# A helical minibinder against a mycoplasma dihydroxyacetone kinase

The target is dihydroxyacetone kinase from Mycoplasma sp. NEAQ87857, possibly a single domain of it: MRYLMVNIMIVSHSYHLAKGLAKLLEDVKTTNVFIIDYSGGLDVETIGTDYVDINTKVNNLLTANNNDLIIICDLGSSIMTSEMVIDGLDLNNQQRVMIAKTPFVEGGFVAVGLSSVCDTVADLYMKMVEQLPIIK

The starting design is a minibinder of 92 residues: MSEFFSEEDLEELISILRILLSDLEESVDEHEKYGTSILDAIVDIATLMALYFENGSGGSGGEEFSREYRSFKEVVQRFFRHIQEHARRRSQ

A model of the two together, with the target as the first chain:
């Protein structure tokens, strides 16, 4: 039986951290049925989070296919910005998105490993926490 | 014009990567406690590979690094299969 999958959004204060993790995860990914995207920094050289970039990419991921979406964040303000993006989605899309309360790099690897066996983001997150310590 | 790090530095880093990859492969094959310890090792190896790539610019050891990176990807994918199988058993 074919599973519905979960897309992955990598959000960081650093452009290089977000891009580096996303590219490595893309390279170890064995299927093209889910999508990985990333946002980091205000620009390549400036630490911060870019609400507009995150919002654009989250909406693109939610419309690219029927997959749910998990957001992997490095630090607190990446979480807060991602929460603001989620709050701006309609209620149906809000139910399709979660922010993982997991370590950043470890969460990325486990999400890539488990997405293909999960139908919803809630199921994915439940299975991820069996492999990872919960943070905050 | 880029400058190489010494060939000795790059060879030492590849030697360290080989040891860590061998340890990771053994841990995955023995089905040791999945989660934090194996993920920590994956992250450590990924970090050292990123360091090699950034500091070995134009690297003369590119063939050896490519082989070690391919091994890393294969071990990570075996780890993925183990956690997927565990997740399926929990769902049943």
């Amino acid at each position: 039986m074919r599973y519905l999958m979960v897309n992955i959004m990598i959000v960081s204060h650093s452009y290089h951290l977000a891009k580096g993790l996303a590219k490595l995860l893309e390279d170890v990914k064995t299927t093209n049925v889910f999508i990985i995207d990333y946002s980091g920094g205000l620009d390549v050289e400036t630490i911060g989070t870019d609400y507009v970039d995150i919002n654009t990419k989250v909406n693109n991921l939610l419309t690219a296919n029927n997959n749910d979406l998990i957001i992997i964040c490095d630090l607190g303000s990446s979480i807060m910005t991602s929460e603001m993006v989620i709050d701006g989605l309609d209620l149906n899309n809000q139910q399709r998105v979660m922010i993982a309360k997991t370590p950043f790099v470890e969460g990325g690897f486990v999400a890539v490993g488990l997405s293909s066996v999960c139908d919803t983001v809630a199921d994915l997150y439940m299975k991820m926490v069996e492999q990872l310590p919960i943070i905050k | 014009m880029s400058e190489f790090f010494s060939e000795e530095d790059l060879e030492e880093l590849i030697s360290i990567l080989r040891i860590l990859l061998s340890d990771l492969e053994e841990s995955v094959d023995e089905h040791e406690k999945y989660g934090t310890s194996i993920l920590d090792a994956i992250v450590d190896i990924a970090t050292l590979m990123a360091l090699y790539f950034e500091n070995g610019s134009g690297g003369s050891g590119g063939e050896e690094f490519s082989r070690e990176y391919r091994s890393f990807k294969e071990v990570v994918q075996r780890f993925f299969r183990h956690i997927q199988e565990h997740a399926r058993r929990r769902s049943q």

The site is largely helical. Target residues His16 to Val28 form one stretch and Val105 to Leu114 another, with Val117, Lys127, Glu130 and Gln131 toward one end. The binder meets this surface with its second and third helices. All structures and binding effects described here are computed predictions, not measurements.

Each candidate carries one swap and is compared with the parent sequence, the best design up to that point.

## The end of helix 3, near target Lys127

Taken alone, the p.Ser91Leu variant is predicted to bind about as tightly as the parent sequence. Binder Ser91 hydrogen-bonds to target Lys127, whereas leucine only grazes target Val117, Asp123 and Lys127. The hydrogen bond appears dispensable, but leucine offers no advantage, so serine stays.

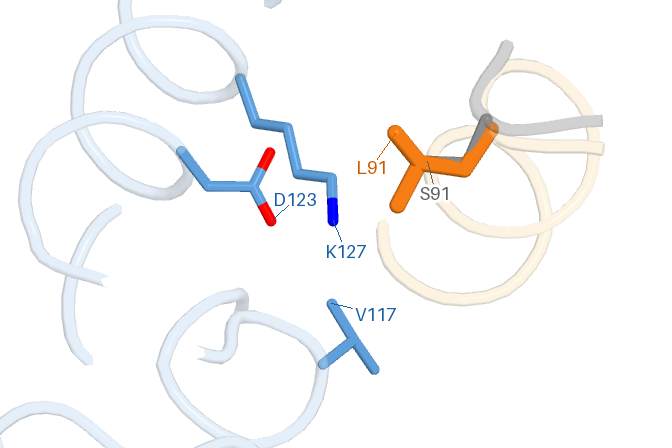
The p.Ser91Leu swap, with the old side chain in gray, the new one in orange and target Val117, Asp123 and Lys127 in blue. Each close-up shows one of several predicted models, with close polar atoms joined by dashes; a bond that most other predictions lack is treated as absent in the text.

The p.Ala87Pro swap is predicted to be strongly unfavorable for binding. Binder Ala87 rests against target Lys127, and the proline candidate has no reliable placement. Proline lacks a backbone amide hydrogen and probably distorts helix 3.

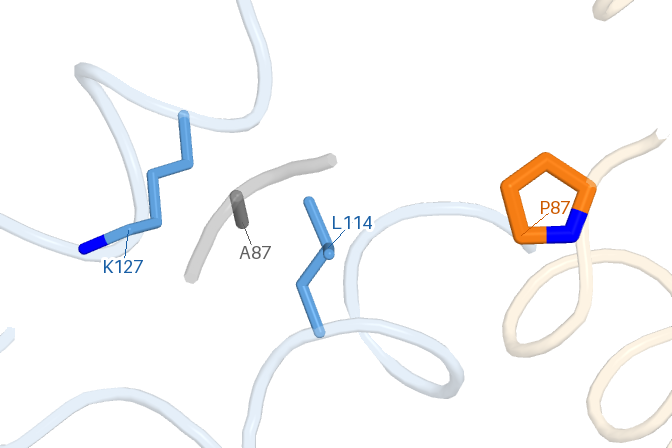
The p.Ala87Pro variant laid onto the parent's pose, with target Leu114 and Lys127.

## Around target Phe109

Versus the parent sequence, the p.Ile42Met variant is expected to be an equally good binder. On binder helix 2, isoleucine and methionine both lie against target Phe109, suggesting that either nonpolar shape suits the ring. Isoleucine is retained.

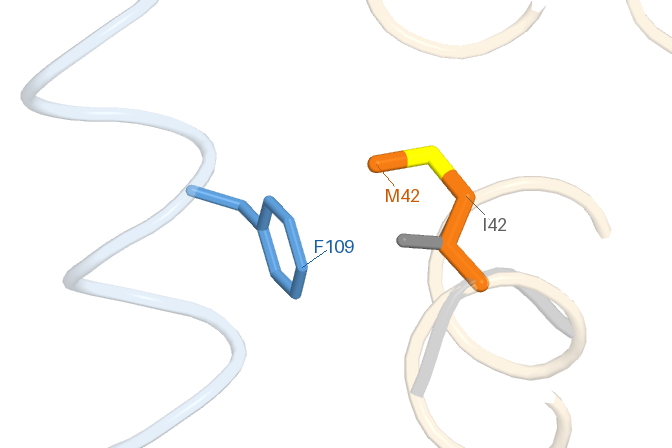
The p.Ile42Met swap beside target Phe109.

On its own, p.Phe80Leu is predicted to make binding much weaker. Binder Phe80, on helix 3, spans target Val28, Phe109, Val112 and Gly113; with leucine, the model finds no convincing arrangement. Glycine leaves room on a helix surface, which a broad ring plausibly fills better than leucine does.

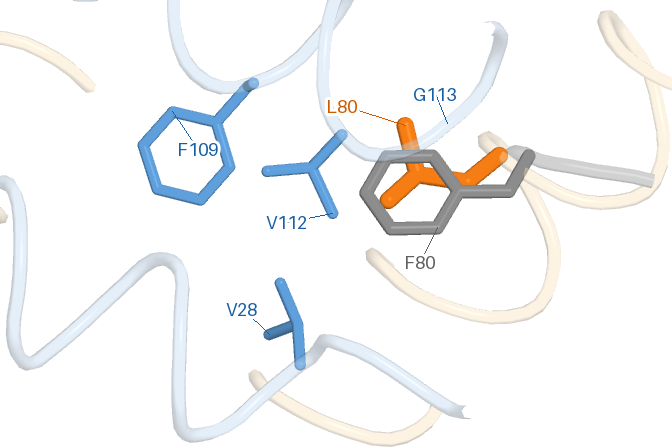
The p.Phe80Leu swap among target Val28, Phe109, Val112 and Gly113.

## Helix 3 alongside target Leu114

The p.Ala87Leu swap is predicted to be unfavorable for binding. Alanine's contact with target Lys127 gives way to an uncertain docking. Leucine suits helices, so its length is the likelier problem.

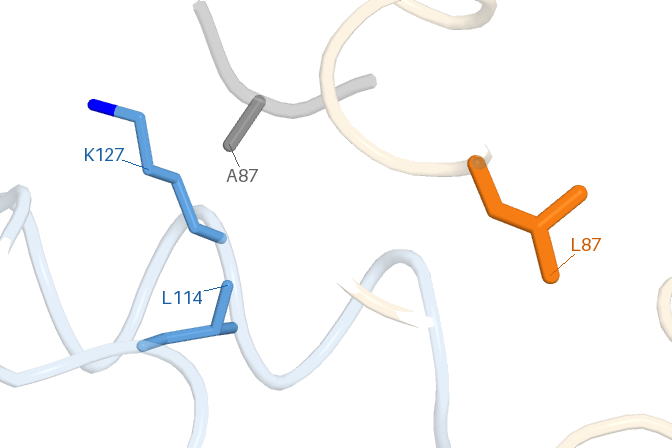
The p.Ala87Leu variant laid onto the parent's pose, with target Leu114 and Lys127.

Against the parent sequence, the p.Ala87Val variant is modelled as binding about equally well. Valine preserves the contact with target Lys127. Together, the swaps here suggest room for a small side chain in an intact helix. Alanine stays.

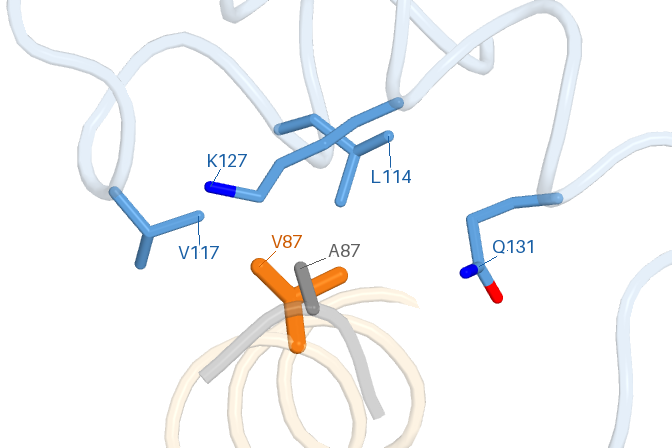
The p.Ala87Val swap with target Leu114, Val117, Lys127 and Gln131.

Taken alone, the p.Ile83Tyr variant is predicted to bind less tightly than the parent sequence. Binder Ile83 nestles against target Leu114 and Gln131, while the tyrosine candidate cannot be positioned with confidence. A long, rigid ring may not fit this space.

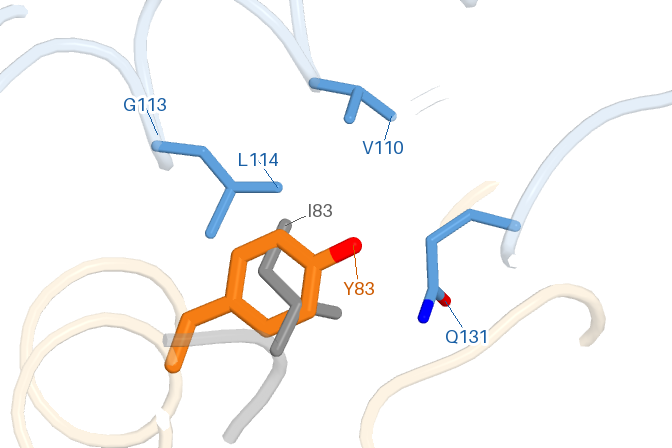
The p.Ile83Tyr swap with target Val110, Gly113, Leu114 and Gln131.

## The target helix bearing Phe109 and Val110

The p.Ile42Glu swap is computed to be unfavorable for binding. Isoleucine covers target Phe109, and glutamate leaves the complex poorly defined. Since methionine is tolerated, the likely cost is a negative charge against a nonpolar ring.

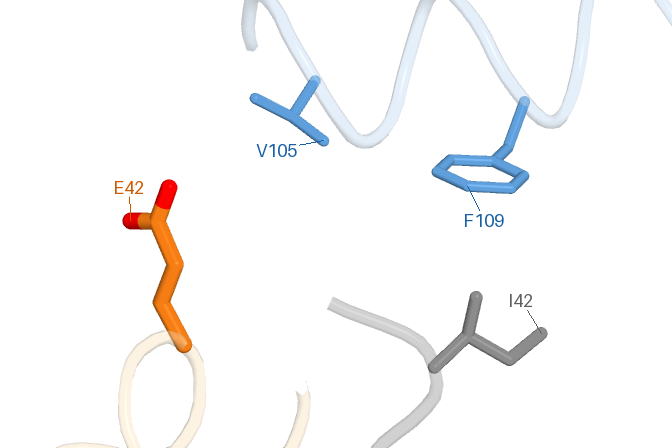
The p.Ile42Glu variant laid onto the parent's pose, with target Val105 and Phe109.

Versus the parent sequence, the p.Phe79Trp variant is predicted to be the stronger binder. Binder Phe79, on helix 3, makes no consistent target contact, whereas the larger tryptophan just reaches target Val110 and Gln131. It may extend the interface's edge, though such light contact hardly explains the gain. This candidate becomes the parent sequence.

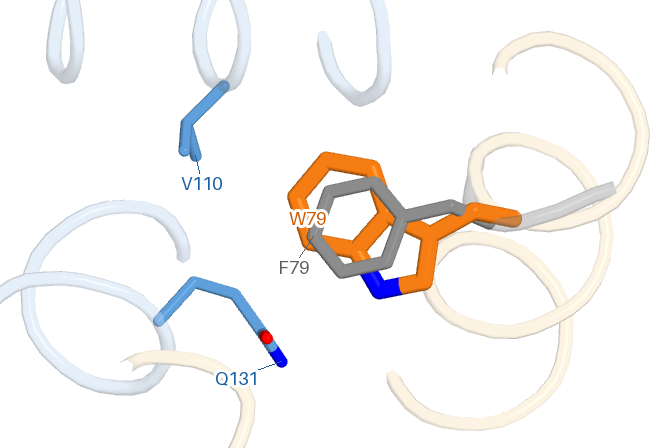
The p.Phe79Trp swap near target Val110 and Gln131.

## Helix 3 over target Asp27 and Val28

By itself, p.Val76Tyr is expected to weaken binding greatly. Binder Val76 sits against target Val28 and Phe109, and no dependable complex emerges with tyrosine. The bulky ring probably crowds a space that valine already fills.

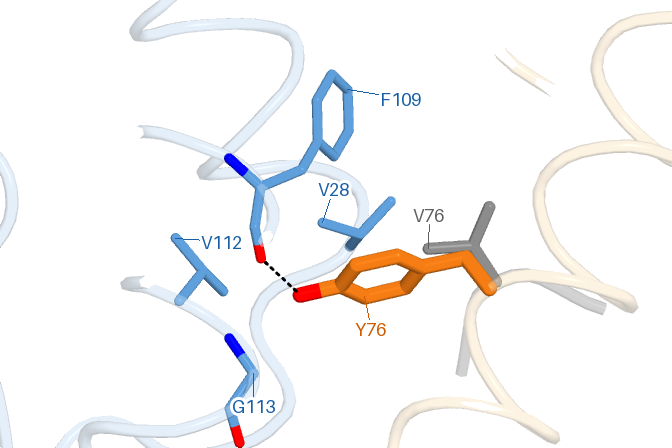
The p.Val76Tyr swap with target Val28, Phe109, Val112 and Gly113.

The p.Phe80Leu swap, now in the parent carrying Trp79, is predicted to be unfavorable for binding. Leucine keeps target Val28, Val112 and Gly113 but loses Phe109. Binder Phe72, Ile83 and Arg90 also lose their packing against target Phe109, Gln131 and Glu130, respectively. The ring of Phe80 thus seems to help seat the whole helix, and it stays.

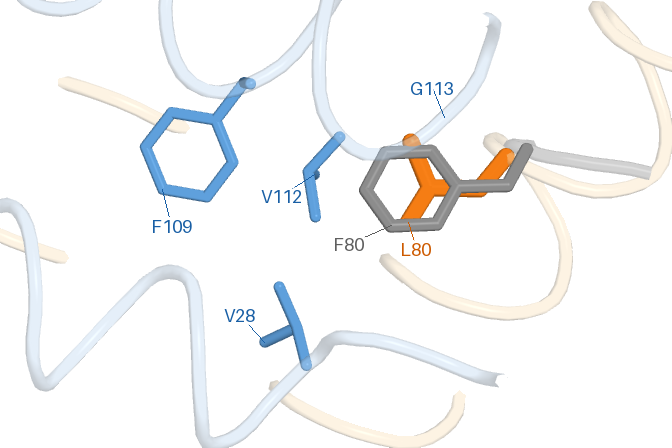
The p.Phe80Leu swap with target Val28, Phe109, Val112 and Gly113.

Compared with the parent sequence, the p.Lys73Val variant is predicted to bind more strongly. Binder Lys73 lies against target Asp27 and forms a salt bridge with it. Valine gives up the bridge but touches both target Asp27 and Val28, while binder Arg90 loses its packing against target Glu130. Exposed salt bridges often contribute little because water competes for the charges, so the added nonpolar contact may be worth more. Val73 joins Trp79 in the parent sequence.

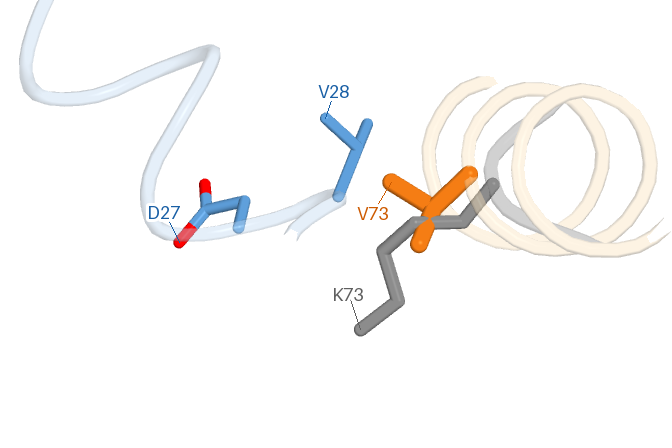
The p.Lys73Val swap beside target Asp27 and Val28.

## Helix 2 facing target Leu17 to Leu24

Taken alone, the p.Ala50Ile variant is expected to bind more tightly than the parent sequence. Binder Ala50 has no lasting target contact, but isoleucine reaches target Leu17, Gly20, Leu21 and Leu24. Binder Met49 also gains target Leu24, and binder Phe53 gains target Lys23 and Leu24. Isoleucine appears to fill a leucine-lined hollow over the glycine and bring its neighbors into contact. The swap is carried forward.

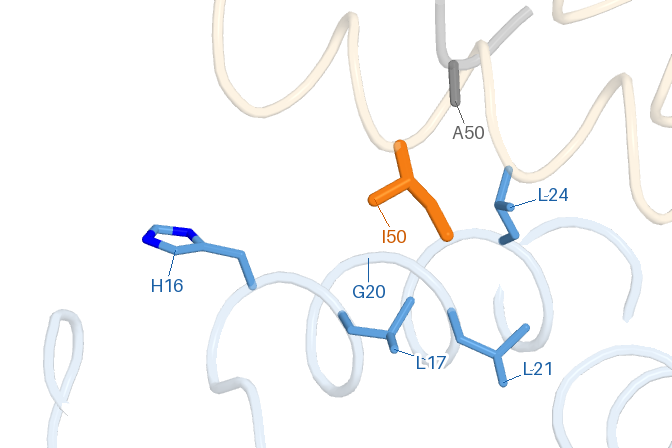
The p.Ala50Ile swap with target His16, Leu17, Gly20, Leu21 and Leu24.

## The polar side chains of helix 3

The p.Tyr69Phe swap is predicted to be highly unfavorable for binding. Binder Tyr69 leans on target Leu24 and Asp27 and hydrogen-bonds to the latter. With phenylalanine, the binder docks differently and the ring has no regular partner. Only a hydroxyl is removed, which suggests that its hydrogen bond helps fix the orientation.

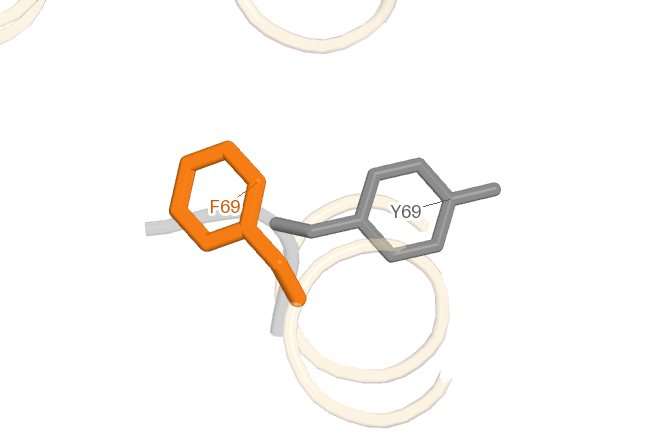
The p.Tyr69Phe swap, with the old binder laid onto the new pose and no target residue close enough to draw.

Versus the parent sequence, the p.Gln77Glu variant is modelled as a far weaker binder. Binder Gln77 hydrogen-bonds to the backbone of target Val28 and touches target Val28 and Thr30. Glutamate loses these contacts as the binder shifts. It is similar in size but cannot donate a hydrogen bond, and its charge may be repelled by nearby target Asp27.

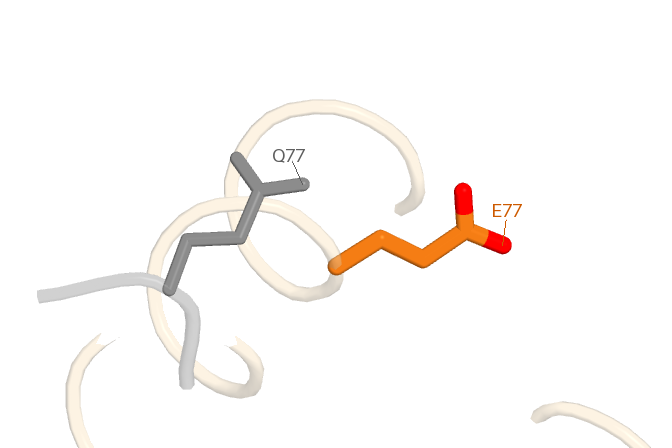
The p.Gln77Glu swap, with the old binder laid onto the new pose and no target residue near enough to show.

Alone, p.Gln84Leu is predicted to reduce binding sharply. Binder Gln84 hydrogen-bonds to the backbone of target Gly113 and to target Ser116, and lies against target Val117. The leucine candidate finds no trustworthy placement, plausibly because it can form neither bond.

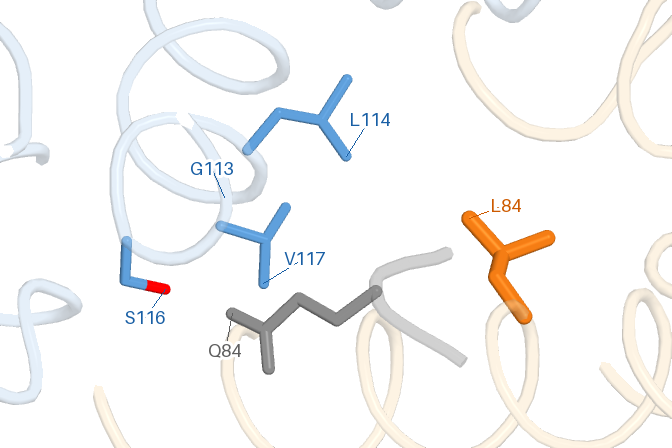
The p.Gln84Leu variant laid onto the parent's pose, with target Gly113, Leu114, Ser116 and Val117.

The p.Arg90Leu swap is computed to be very unfavorable for binding. Binder Arg90 only brushes target Glu130 in this parent; with leucine, even that contact disappears and the binder sits differently. Longer-range charge attraction may matter, but the contacts do not account for so large an effect.

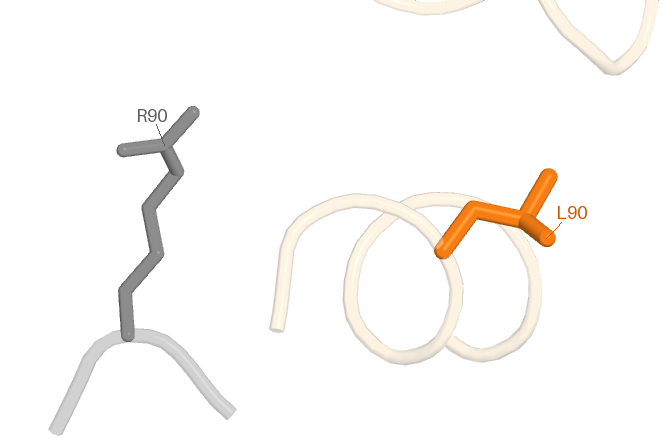
The p.Arg90Leu swap, with the old binder laid onto the new pose and no target residue within drawing range.

## What the target asks of a binder

The best design combines p.Ala50Ile, p.Lys73Val and p.Phe79Trp. Its interface is confidently modelled, and it is predicted to bind far better than the starting design.

Its sequence is: MSEFFSEEDLEELISILRILLSDLEESVDEHEKYGTSILDAIVDIATLMILYFENGSGGSGGEEFSREYRSFVEVVQRWFRHIQEHARRRSQ

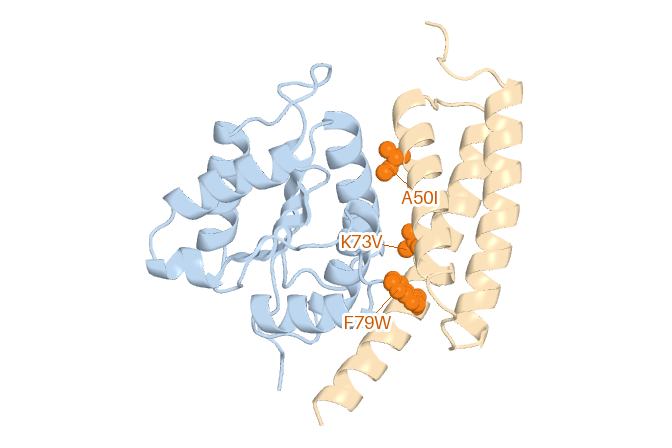
The final complex, with the target in pale blue, the binder in pale orange and the side chains that differ from the start as orange spheres.

The predictions favor a closely fitted nonpolar center. Around target Val28 and Phe109, the binder does best with an aromatic ring at Phe80, a compact Val76, and isoleucine or methionine at position 42. Ile50 extends this surface into the target's leucine patch. At the margins, valine is preferred to lysine at binder position 73 and tryptophan to phenylalanine at 79, although Trp79 is not among the final design's firm contacts.

They also favor keeping the hydrogen bonds of binder Tyr69 to target Asp27, binder Gln77 to the target Val28 backbone, and binder Gln84 to target Gly113 and Ser116. Binder Arg90 is worth retaining despite its unclear role, while position 91 accepts serine or leucine. The binder changes to avoid are tyrosine's bulk at 76 or 83, leucine in place of the ring at 80, a negative charge at 42 or 77, and proline or leucine at 87, where alanine or valine fits.